The starting design was a 66-residue minibinder set against a putative acetyltransferase from Gammaproteobacteria.

Target sequence: MSPIREAVKSDLNGIVETSRSLGYPMREITDVENDLAELIRSERDRLWVFTVDAAVVGWLHAYVSIRAASTAFVEICGLAVHPEHQRQGIGSALASHASDWSAEKGLKLRVRCSSVREDTHELYRKQGFSTVKTQLVFDKNL

Starting binder sequence: GKKYTFKDAEEFKKFLIDLYDKVSKSKKLSESRRKLRLAMIEYHYANAEKSYDNSSSISILVSDLD

Folding the sequences together gives this model.
């Protein structure tokens, strides 16, 4: 039985704890719970967890990006591995699982990551990703 | 380090079953490292058809058992 599965609502605390250990900001728990429930229901999103002895120690979120003018693709938009379990192949296993899902759909797989995170770049290169472009991210507070 | 090669996924699965037992019984591994290795072995067992020829991921799982 694989340690990777789709997230369920009872994974909420494990996902939050893994994310907090990586410095994600604290959010109201009911907002996080509602967002998780929406991700679980979504046909375009997948949220996978890696478990060790039933405890969540990593997760990956991917979704199908449908475009008005260009071919759809699957995008990895989040990957977290608890610091105590890093560099043991969990991130690679999760990325490989997303690759399988993308291939099943006949879509290419894309990930965006900070240009300064060299350890993350190496993980994706070993998984067969190639750099295709660099982008600026603009926010507008409304 | 050591290279591990397997003819097919079935030979690899047999190796993983034996490795699972060895990791379960290792007194050299901490409980945390043992549990993680057992989970990674389960991952490779479930994905044996695509992972049976990856020597480097297996080398990590066999290290420091004795």

The binder lay against the target mainly along its second helix. Binder L36, A39, M40 and Y43 covered a largely nonpolar patch formed by target P3, I4, F50, Q88, G89, I90 and A93, and binder A46 rested on target S2. On either side, binder K35 formed a salt bridge with target D53, while binder K50 formed one with target D100 and hydrogen-bonded to target S96.

All structures and binding outcomes described here were computed from models of the interface, and none was measured. A script chose the replacements, all in the binder, and each design was compared with the running best, initially the starting design.

## Design 1: S32E

Binder S32, in the second helix, only grazed target H85. Its replacement by glutamate appeared inconsequential for predicted binding. E32 lay near the like charge of target E84, but any repulsion was apparently mild at this edge of the interface. The replacement was not kept.

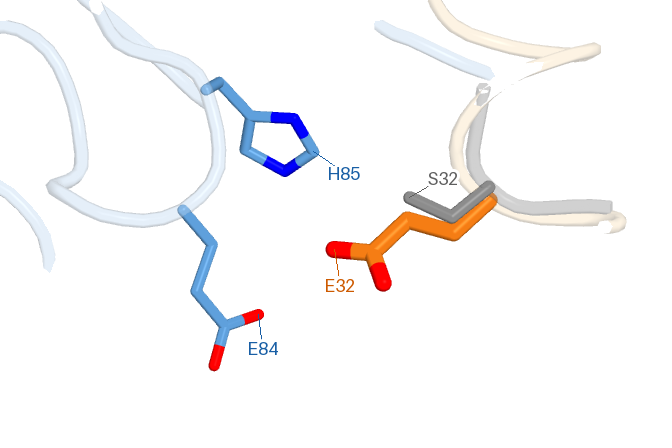
The S32E replacement beside target E84 and H85, with the old side chain in gray, the new one in orange and target residues in blue. Here and below, any dashes link polar atoms that lie close in one sampled model; some don't hold up in repeat predictions, and the text doesn't count them.

## Design 2: S32E and A39I

The binder was changed by S32E together with A39I, whose original alanine lay against target P3 and F50. No net effect on binding was predicted. I39 also reached target V52, while E32 hydrogen-bonded to and rested against target H85, still close to E84. Elsewhere, binder L36, S56 and I60 gained contact with target F50, K126 and Q88, respectively, and binder A46 left target S2. The larger side chain seemed to be accommodated without benefit, and neither replacement was retained.

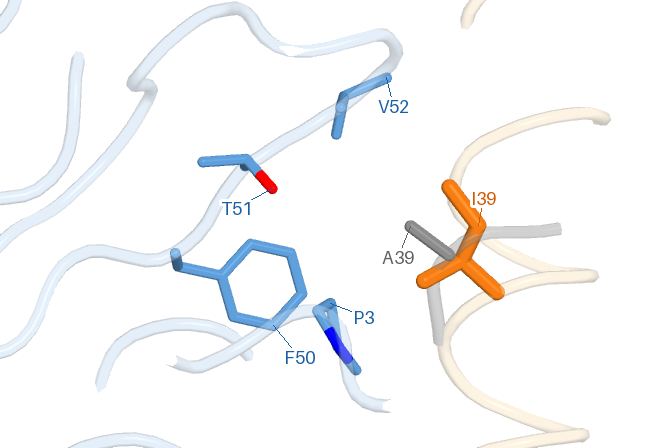
The A39I replacement with target P3, F50, T51 and V52.

## Design 3: K50I

Binder K50, further along the second helix, engaged target S96 and D100. For K50I, predicted binding was lower. The model gave no reliable placement from which to read new contacts. Isoleucine can supply neither a hydrogen bond nor a charge through its side chain, which probably explained the loss. The lysine stayed.

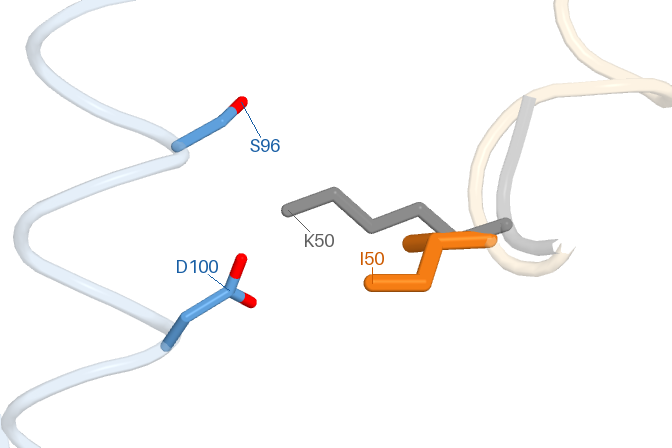
The K50I replacement with target S96 and D100.

## Design 4: E42K

Binder E42 brushed M1, S2 and P3 at the target's N-terminus. Reversing its charge with E42K appeared to have no effect on modelled binding. K42 made the same glancing contacts, suggesting that charge mattered little here. The running best was unchanged.

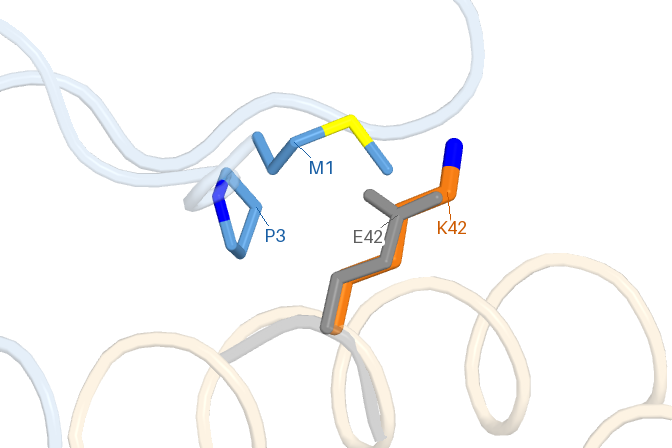
The E42K replacement near target M1 and P3.

## Design 5: K50L

K50L put leucine in place of the binder lysine that bonded to target S96 and D100. The predicted effect was strongly unfavorable for binding, and the design was set aside. Its position on the target was too uncertain for contacts to be assigned. Loss of the polar interactions was the likely cause, although this did not explain why leucine fared worse than isoleucine.

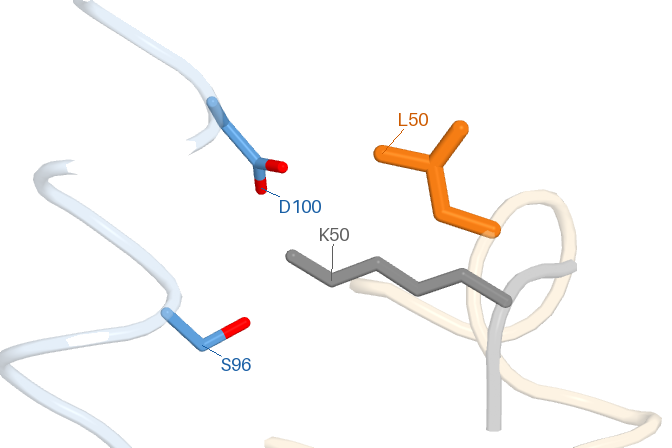
The K50L replacement with target S96 and D100.

## Design 6: L36S

Binder L36, in the second helix, leaned on target Q88 and I90. It seemed that L36S left predicted affinity higher, and this design became the running best. S36 stayed against Q88 and added a hydrogen bond to target H85. Binder M40 gained contact with target I90 and A93, although binder K50 lost its hydrogen bond to target S96. A small polar residue may have suited this polar target loop while letting the neighboring methionine settle more closely.

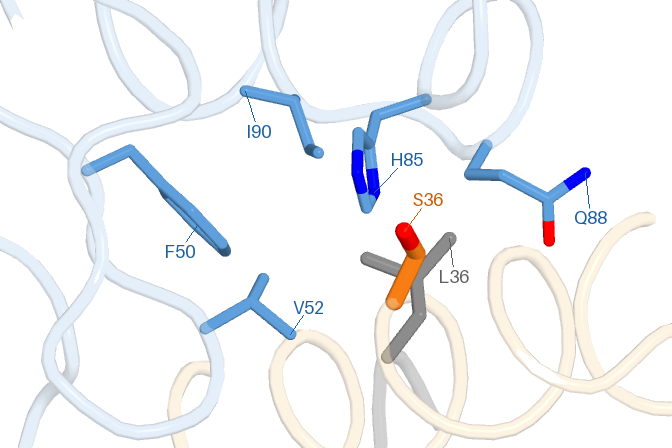
The L36S replacement among target F50, V52, H85, Q88 and I90.

## Design 7: R37P

In the new running best, binder R37 hydrogen-bonded to target Q88. R37P appeared detrimental to computed binding and was not kept. P37 scarcely reached Q88. Proline lacks arginine's length, charge and hydrogen-bond donors, and it may also have strained the second helix.

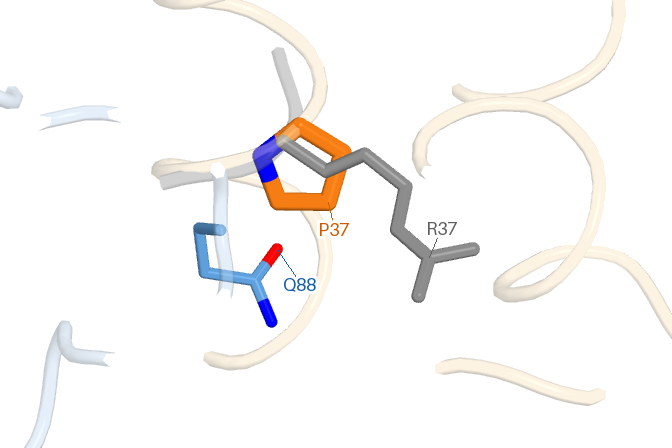
The R37P replacement beside target Q88.

## Design 8: L61F

The binder was changed by L61F, at a third-helix position in marginal contact with target Q88. Impaired binding was predicted, so the leucine was retained. F61 had no consistent contact with the target. So small a change at the interface did not explain the result, though the aromatic ring may have disturbed the binder's own packing.

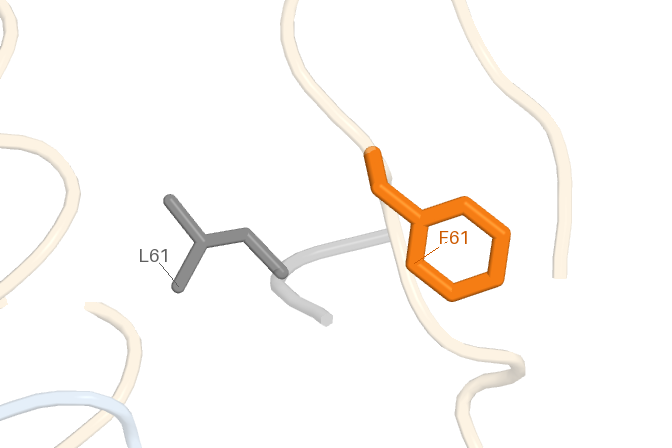
The L61F replacement, with the old binder laid onto the new pose and no target residue close enough to be drawn.

## Design 9: K50L

K50L was next made in the binder carrying S36, where K50 held its salt bridge to target D100 without the bond to S96. For this replacement, predicted binding was much lower. L50 found no lasting partner, and added packing between binder S36 and target H85 did not compensate. The result suggested that the salt bridge was important in its own right, and K50 remained.

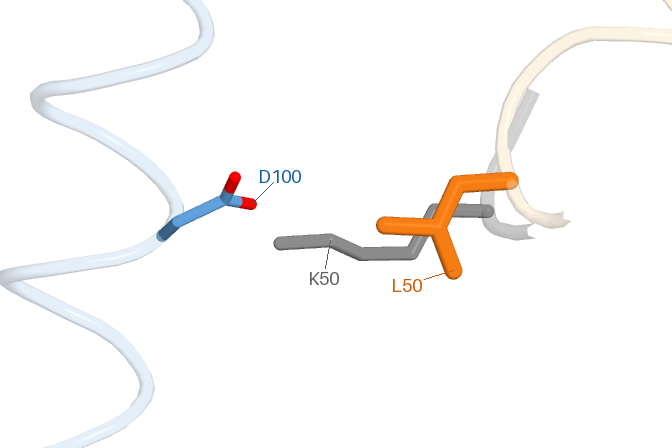
The K50L replacement beside target D100.

## Design 10: R37D

R37D exchanged the binder arginine that hydrogen-bonded to target Q88 for a short, acidic residue. It appeared to impair modelled binding and was discarded. D37 still hydrogen-bonded to Q88, but binder S36 no longer packed against that glutamine. A hydrogen bond alone therefore seemed insufficient. Arginine's reach or positive charge, which both proline and aspartate lacked, may have been what counted.

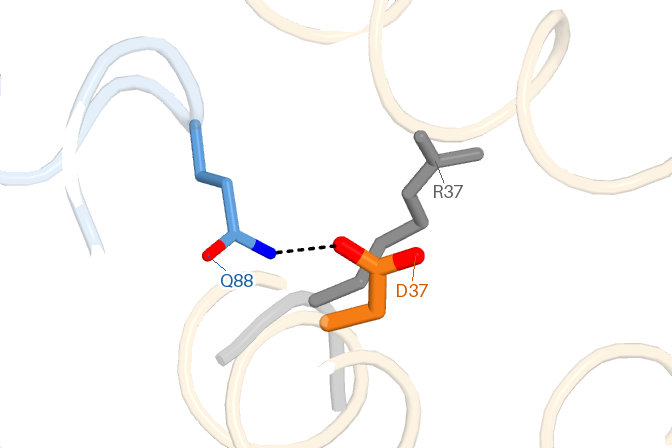
The R37D replacement beside target Q88.

## Design 11: E42A

E42A shortened a binder side chain that only skimmed target M1 and P3. The predicted effect was neutral for binding. A42 kept the same faint contacts. With acidic, basic and small residues performing alike, this position seemed to contribute little, and E42 was left in place.

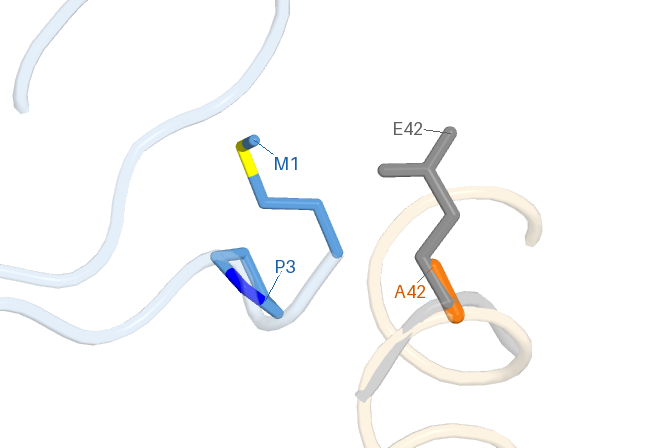
The E42A replacement near target M1 and P3.

## Design 12: K50D and I60A

Binder K50 paired with target D100, while binder I60, in the third helix, lay against target Q88. It seemed that K50D and I60A together left predicted affinity far lower, and neither was carried forward. D50 set a negative charge near D100, and A60 had no persistent target contact. Repulsion in place of a salt bridge was consistent with the other losses at position 50, but the share due to each replacement could not be separated.

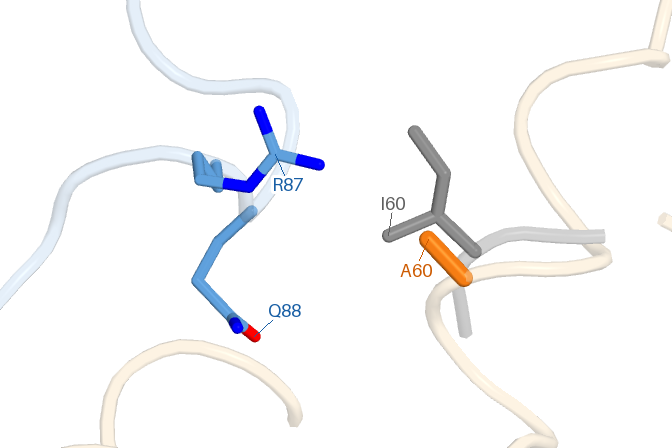
The I60A replacement near target R87 and Q88.

## Design 13: S56E

Binder S56, in the third helix, had no regular contact with the target. S56E appeared beneficial to predicted binding, and the design became the running best. E56 lay against K126, on a target helix, and formed a salt bridge with it. The longer, acidic side chain probably supplied an anchor that serine could not, extending the interface beyond the binder's second helix.

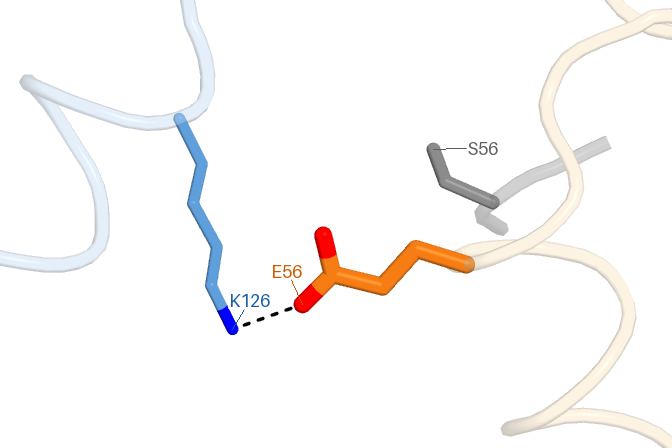
The S56E replacement beside target K126.

## Design 14: V62I and D64E

The binder was changed by V62I in the third helix and D64E in the following loop, where neither original residue maintained contact with the target. Enhanced binding was predicted, and both replacements entered the running best. I62 and E64 also made no sustained target contact, so the contacts did not account for the gain. An effect on the binder's own structure was possible, but neither replacement could be credited individually.

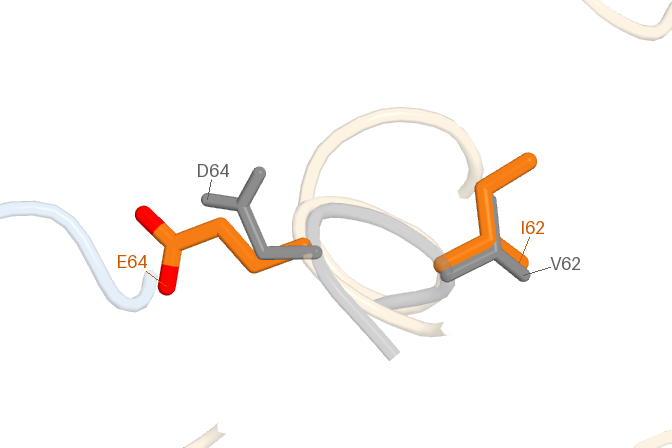
The V62I and D64E replacements, with no target residue close enough to be drawn.

## Design 15: K35L and A46S

In the second helix, binder K35 formed a salt bridge with target D53, and binder A46 rested on target S2. For K35L combined with A46S, predicted binding was steady. L35 only brushed target V52 and D53, whereas S46 stayed against S2 and hydrogen-bonded to its backbone. The new bond may have offset the lost salt bridge, or both may have mattered little. The pair was not adopted.

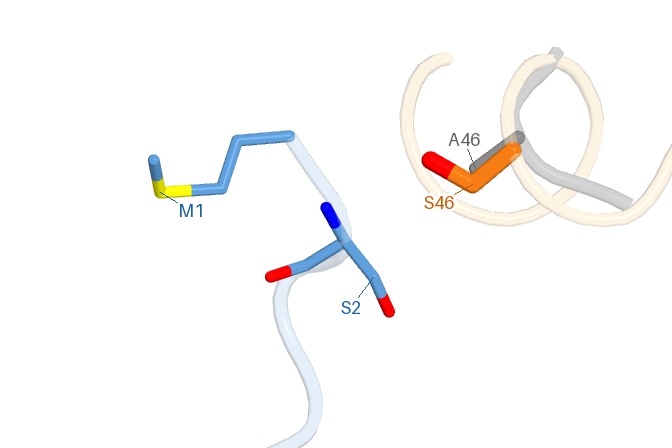
The A46S replacement with target M1 and S2.

## Design 16: S36N

Binder S36 hydrogen-bonded to target H85 and sat against target Q88. S36N appeared to impair computed binding severely, and the serine was kept. N36 preserved both contacts and even added a hydrogen bond to Q88, but its neighbors lost theirs. Binder R33 gave up its hydrogen bond to the backbone of target Q86 and its packing on Q88, and binder R37 lost its bond to Q88. Since serine outperformed both leucine and asparagine, small size probably mattered here, with the amide perhaps also competing for Q88.

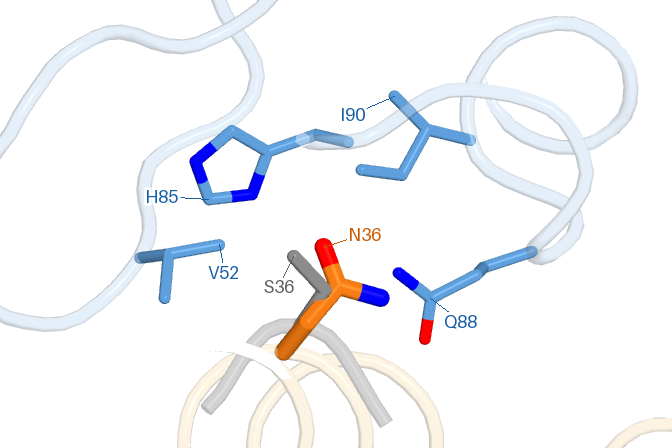
The S36N replacement among target V52, H85, Q88 and I90.

## The resulting interface

The best design overall was design 14, which carried L36S, S56E, V62I and D64E. It was predicted to bind far better than the starting design, and its interface was modelled with confidence.

Final binder sequence: GKKYTFKDAEEFKKFLIDLYDKVSKSKKLSESRRKSRLAMIEYHYANAEKSYDNSESISILISELD

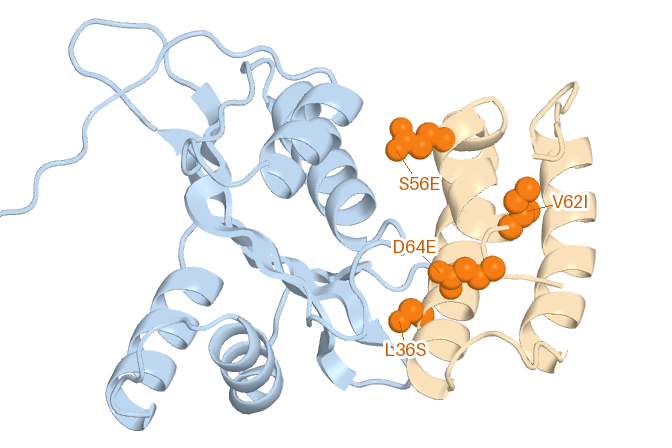
The whole final complex, with the target in pale blue, the binder in pale orange and the side chains that differ from the start as orange spheres.

The predictions favored a binder with a nonpolar center and well-matched polar edges. In the center, binder A39 and M40 covered target F50, M40 also reached target Q88, G89, I90 and A93, and binder Y43 lay on target P3, I4 and A93. M40 and Y43 were never varied, so their importance was inferred from contacts alone. At the target loop from H85 to Q88, the predictions favored a small polar serine at binder position 36 and arginine at 37, with binder R33 and I60 also meeting Q88.

At the edges, they favored complementary charges: lysine at binder position 50 for target D100, with its bond to target S96 present again in the final model, and glutamate at 56 for target K126. The need for binder K35 opposite target D53 was less clear, and positions 32 and 42 tolerated the replacements tried. I62 and E64 were favored as a pair, for no evident reason. The predictions argued against nonpolar and probably acidic residues at position 50, proline or aspartate at 37, phenylalanine at 61, and larger side chains at 36, even one that made an extra hydrogen bond.